# Fitting a helical minibinder to ribosomal protein uL30

The site on large ribosomal subunit protein uL30 poses a problem of mixed chemistry. Aromatic and methionine side chains lie among acids, bases and loop backbone, so a partner has to cover greasy surface without stranding polar groups or crowding like charges together. The partner here was an 86-residue minibinder that faced the site with its second and third helices.

Target sequence: MSDDEKTILAIRVRGQVRVRPQIETTLDNLLLIRLHHARLITMNQSMSGMITKVKDYITWGEPSLELIEQLLTKRGRLPGNRRLTDEYVKANSDYKSIKAFAKALVKGEAKISDVKDLKPIFRLTPPSKGYRGKTKLPIGMGGVTGYRGEGINDLAQRMI

Starting binder: DAEEAFRRLRAEMRGEHRVLLEAVRKGEGSEETLRKRMNALMLFYMREFSKLGVSPEARAELSAEMAEMFNELDRALDELKAREAQ

All structures and effects came from computational predictions, and none was measured at the bench. Each mutant was built on and compared with the reference, meaning the best design so far, which at first was the starting binder.

## D74E

Binder D74, on helix 3, lay against target K55 and formed a salt bridge with it. Lengthening it to glutamate made the modelled interaction much weaker. E74 kept both the packing and the salt bridge, so the contacts did not explain the loss. The extra methylene may have made the same pairing more strained.

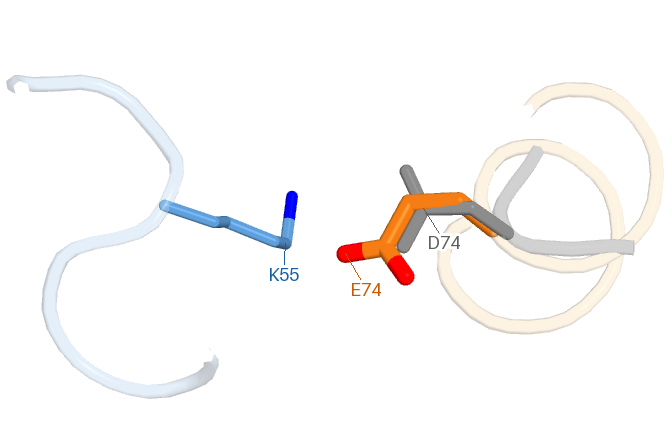
Close-up of D74E with target K55, showing the old side chain in gray, the new one in orange and the target in blue. In every panel, a dashed line is a polar contact in that particular model; the text follows the consensus of the predictions, so the two can differ.

## R47E

On helix 2, binder R47 rested against target D4. The charge reversal to glutamate underperformed in silico. E47 only grazed target D3, E5 and K6, and binder N39 moved its hydrogen bond from target T52 to S48. The target's N-terminal stretch is rich in acids, and another carboxylate was probably unwelcome beside it.

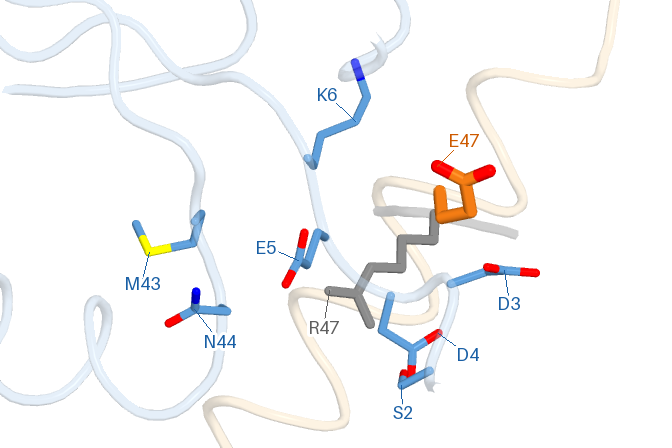
R47E with target residues S2 to K6, M43 and N44.

## R59T

Binder R59 reached from helix 3 to lie along target E150. With threonine there, the modelled interaction became far weaker. T59 hardly reached E150, and the changes extended to helix 2: binder M42 and M46 came off target W60, and binder N39 off target S48, although M46 picked up target K6. A long, basic side chain near E150 may have helped to seat the whole binder.

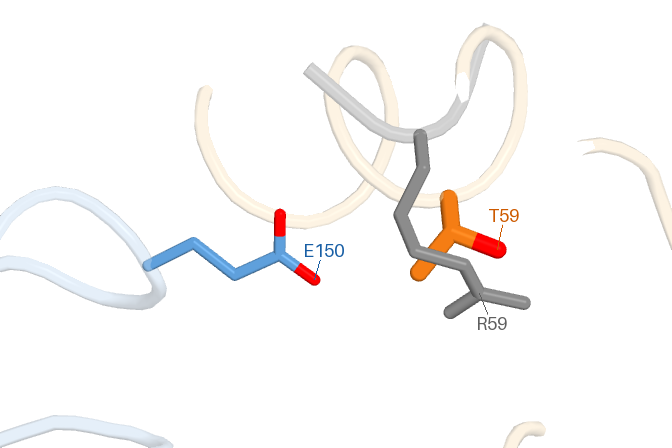
R59T with target E150.

## R35G

Binder R35, on helix 2, leaned on target T52, with its positive charge close to that of target K55. The glycine mutant underperformed badly in silico, and the binder could no longer be placed with confidence. Any relief of repulsion was presumably outweighed by the lost packing, by glycine's poor helix propensity, or by both.

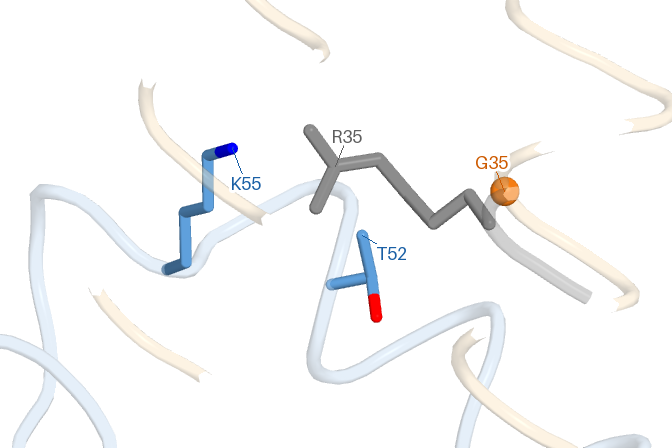
R35G with target T52 and K55.

## S63N

The small binder residue S63, on helix 3, sat against target E150 and hydrogen-bonded to its backbone. Asparagine weakened the modelled interaction severely. No reliable bound arrangement emerged, leaving no new contacts to inspect. An amide can form hydrogen bonds too, but it was probably too bulky for such a close approach to the target's main chain.

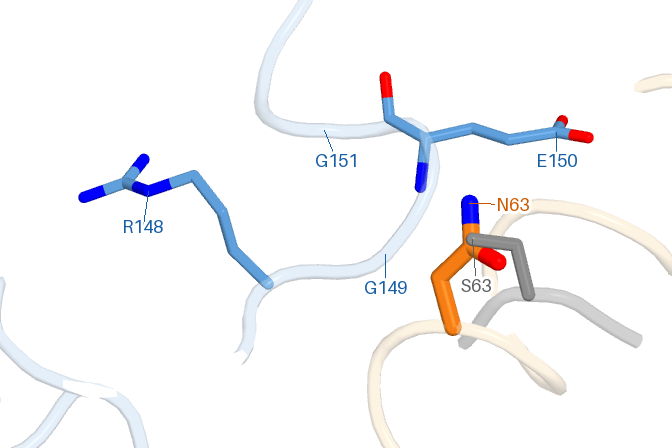
S63N with target R148, G149, E150 and G151.

## M69K

Binder M69, on helix 3, had no persistent contact with the target. The lysine mutant outperformed the reference in silico and took its place. K69 made no lasting contact either, and the only change seen was that binder R47 slipped off target D4, so the contacts offered no explanation. Lysine may have suited this part of the binder better, perhaps by pairing with nearby glutamates on its own helix.

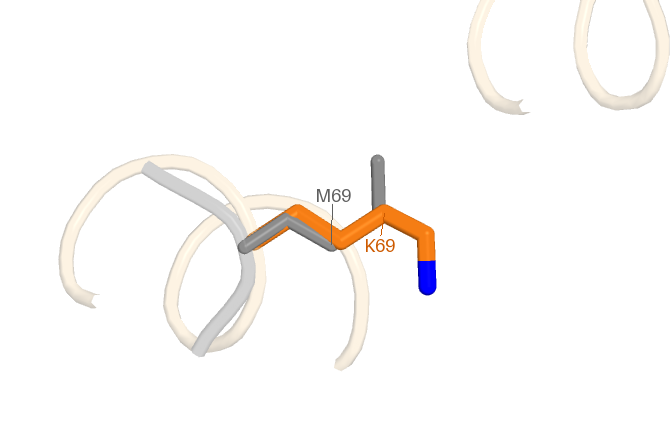
M69K, with no target residue near enough to be drawn.

## D74Q

In the reference, now carrying M69K, binder D74 still lay against target K55 in a salt bridge. Swapping it for glutamine left the modelled interaction far weaker, with no dependable placement of the binder. Glutamine lacks the charge, but glutamate had kept the charge and also fared poorly. Together they suggested that the position needed aspartate's short reach, probably along with its charge.

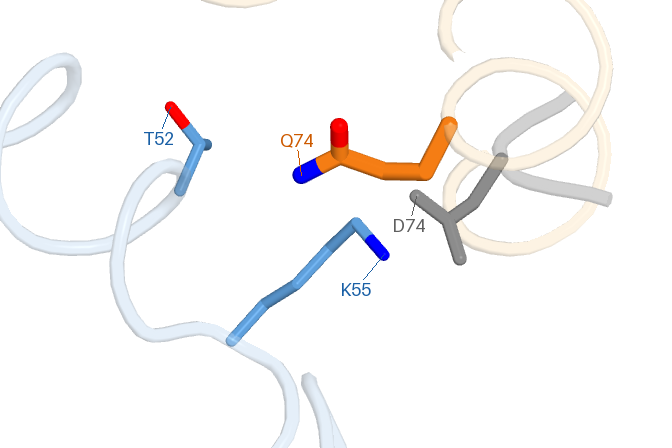
D74Q with target T52 and K55.

## M42K

Binder M42, on helix 2, nestled against the aromatic rings of target W60 and Y147. Lysine at this position underperformed by a wide margin in silico, and the predicted docking became uncertain. Lysine is about as long and flexible as methionine, but it ends in a charge that is costly to strip of water. That cost probably made it a poor fit for this hydrophobic patch.

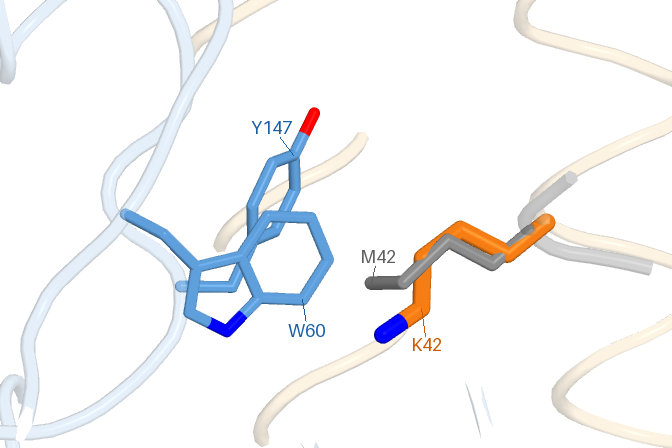
M42K with target W60 and Y147.

## N71Y

From helix 3, binder N71 made a hydrogen bond to the backbone of target Y147. The modelled interaction got much weaker when it became tyrosine. Y71 lay across target P138, G140 and M141, and binder R59 gained a salt bridge to target E150, but the backbone hydrogen bond was gone. The new contacts apparently did not repay the loss of a well-placed polar link, or the effort of accommodating a large ring.

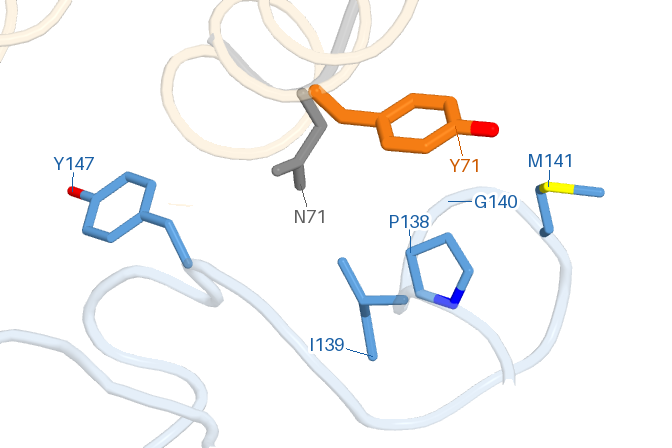
N71Y with target P138 to M141 and Y147.

## N39E

Binder N39, on helix 2, rested on target S48 and hydrogen-bonded to target T52. In silico, the glutamate mutant heavily underperformed the reference. E39 preserved those local contacts, yet binder M42 and M46 both lost hold of target W60. The longer, charged side chain may have met its partners only by shifting helix 2 away from the tryptophan.

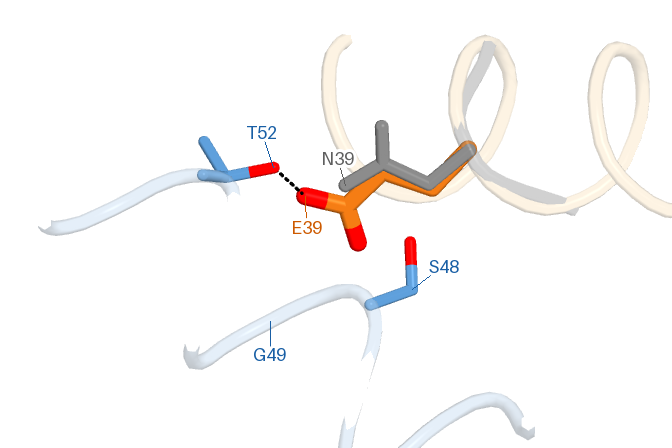
N39E with target S48, G49 and T52.

## R47N

By this stage binder R47 merely brushed target D3, K6, M43 and N44. Replacing it with asparagine made the modelled interaction stronger, and the reference became M69K/R47N. N47 formed a hydrogen bond to the backbone of target E5. A short, neutral amide seemed able to engage the main chain, which the long arginine had not done, without bringing in the negative charge that glutamate had.

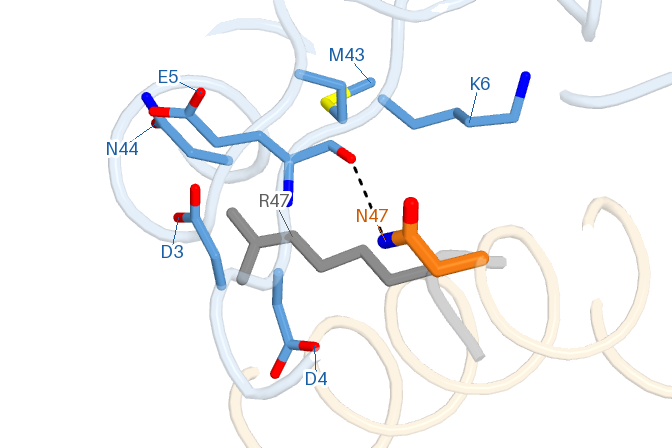
R47N with target D3 to K6, M43 and N44.

## M66D

Binder M66, on helix 3, made only glancing contact with target Y147. The aspartate mutant underperformed sharply in silico and gave no trustworthy model of the complex. So light a contact hardly accounted for this. Aspartate is a poor helix former and would have put a charge near the aromatic patch, and the methionine may also have supported the binder's own packing.

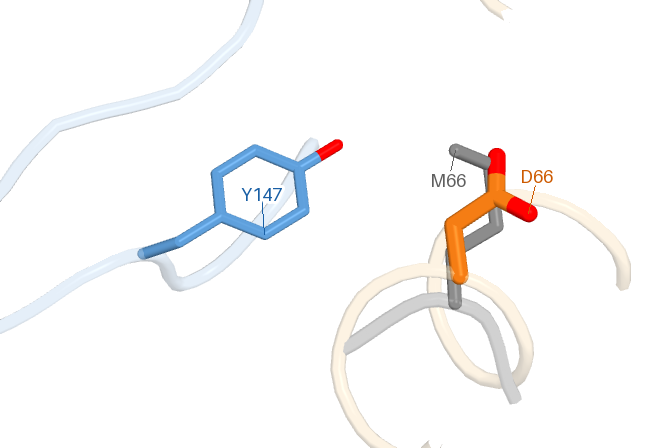
M66D with target Y147.

## M46H

Binder M46, on helix 2, fitted against target K6, W60 and E62. Histidine made the modelled interaction far weaker, and the binder's position on the target was left unresolved. A rigid, polar ring probably could not follow a surface formed by the tryptophan and the stems of neighbouring charged side chains as a flexible methionine could.

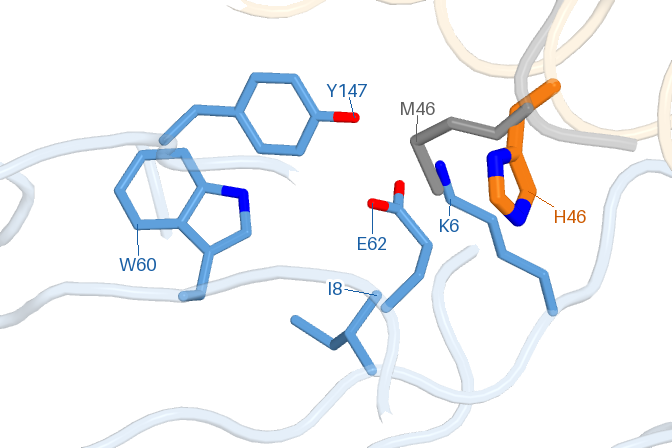
M46H with target K6, I8, W60, E62 and Y147.

## M46L

Leucine was tried next in place of binder M46, the residue touching target K6, W60 and E62. This mutant also underperformed greatly in silico. L46 kept W60 and E62 but lost K6. Binder N47 lost its hydrogen bond to the target E5 backbone, and the binder K36 backbone lost one to target Q45. In exchange, binder N39 bonded to target T52 and binder L43 met Q45.

Helix 2 appeared to have resettled around the shorter, branched side chain. Taken with the histidine result, this implied that methionine's reach and flexibility mattered, and that hydrophobicity alone was not enough.

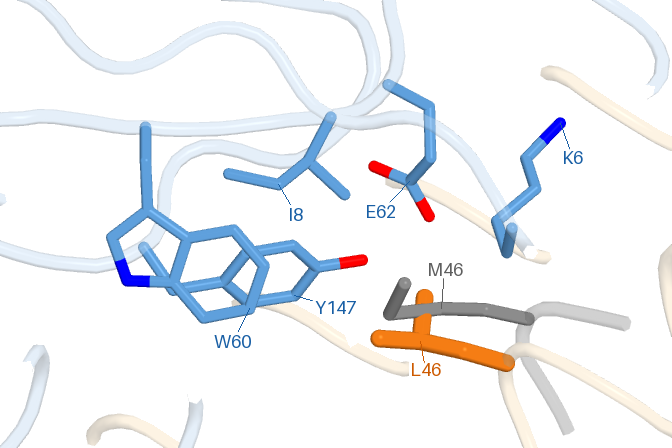
M46L with target K6, I8, W60, E62 and Y147.

## R75E

Binder R75, on helix 3, lay against target M141. Reversing its charge produced a much weaker modelled interaction, and E75 kept only a marginal touch on M141. The arginine's long stem may have covered the methionine better, though the small change in contact left room for other causes, such as another acid on a helix already rich in them.

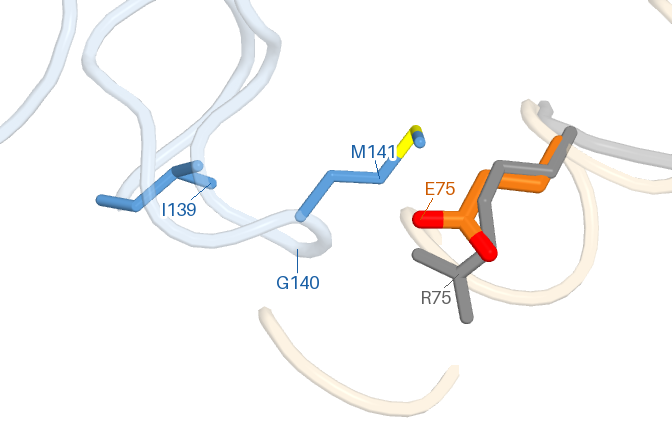
R75E with target I139, G140 and M141.

## N39T

In the M69K/R47N reference, binder N39 sat against target S48 and hydrogen-bonded to it. The threonine mutant outperformed that reference in silico and was kept. T39 retained the S48 contacts and added packing against target Q45. Nearby, binder K36 settled onto target Q45, binder A40 onto target M1 and binder M46 onto target Y147. Threonine's compact hydroxyl and methyl probably let helix 2 sit more snugly, where the longer glutamate had seemed to displace it.

Binder R75 also came away from target M141, which suggested that this contact alone had not accounted for the R75E result.

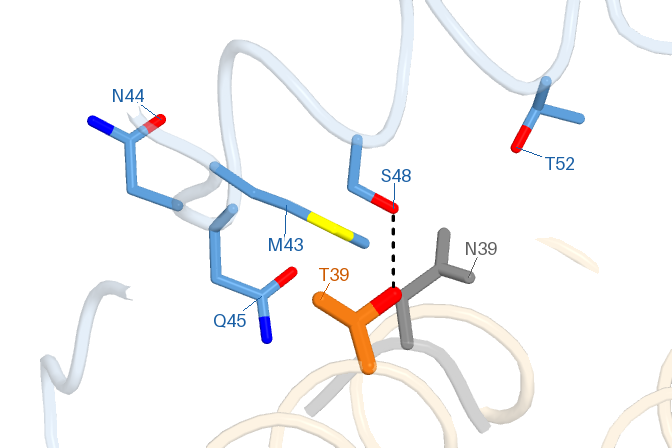
N39T with target M43, N44, Q45, S48 and T52.

## The resulting design

The best design overall was N39T/R47N/M69K. It far outperformed the starting binder in silico, and its interface was predicted with confidence.

Final binder: DAEEAFRRLRAEMRGEHRVLLEAVRKGEGSEETLRKRMTALMLFYMNEFSKLGVSPEARAELSAEMAEKFNELDRALDELKAREAQ

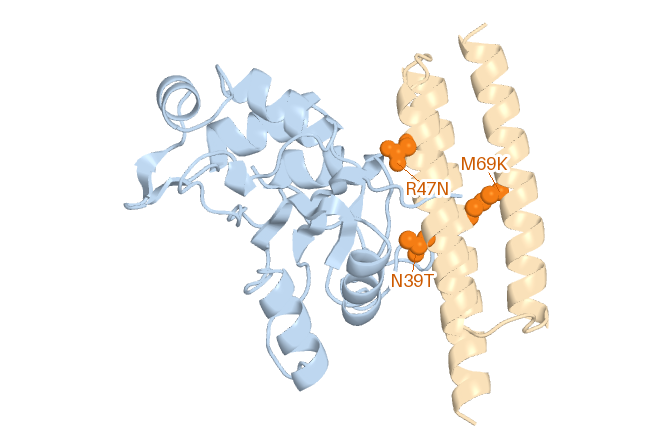
The final complex, with the target in pale blue, the binder in pale orange and the side chains changed by N39T/R47N/M69K as orange spheres.

## What uL30 asks of a binder

The predictions favored a hydrophobic centre, with binder M42 and M46 against target W60 and Y147. Charge at 42, and a ring or a branched side chain at 46, were best avoided. Binder M66 was worth keeping despite its slight contact. Binder L43 lay against target M43 and N44, and binder A67 and F70 against target Y147, though none of these binder positions was varied.

Around that centre, the models preferred compact, neutral hydrogen-bonding side chains: binder T39 for target S48, and binder N47, S63 and N71 for the backbone of target E5, E150 and Y147, respectively. Glutamate at 39 or 47, and the bulkier replacements at 63 and 71, were disfavored.

At the edges, the predictions favored binder R59 facing target E150, arginine retained at binder positions 35 and 75, and lysine at 69, away from the target. Target K55, which paired with binder D74 and D78, called for aspartate specifically at 74. Even a conservative mutation that preserved its local contacts could weaken the modelled interaction, so the predictions rewarded matching side-chain length and shape as closely as charge.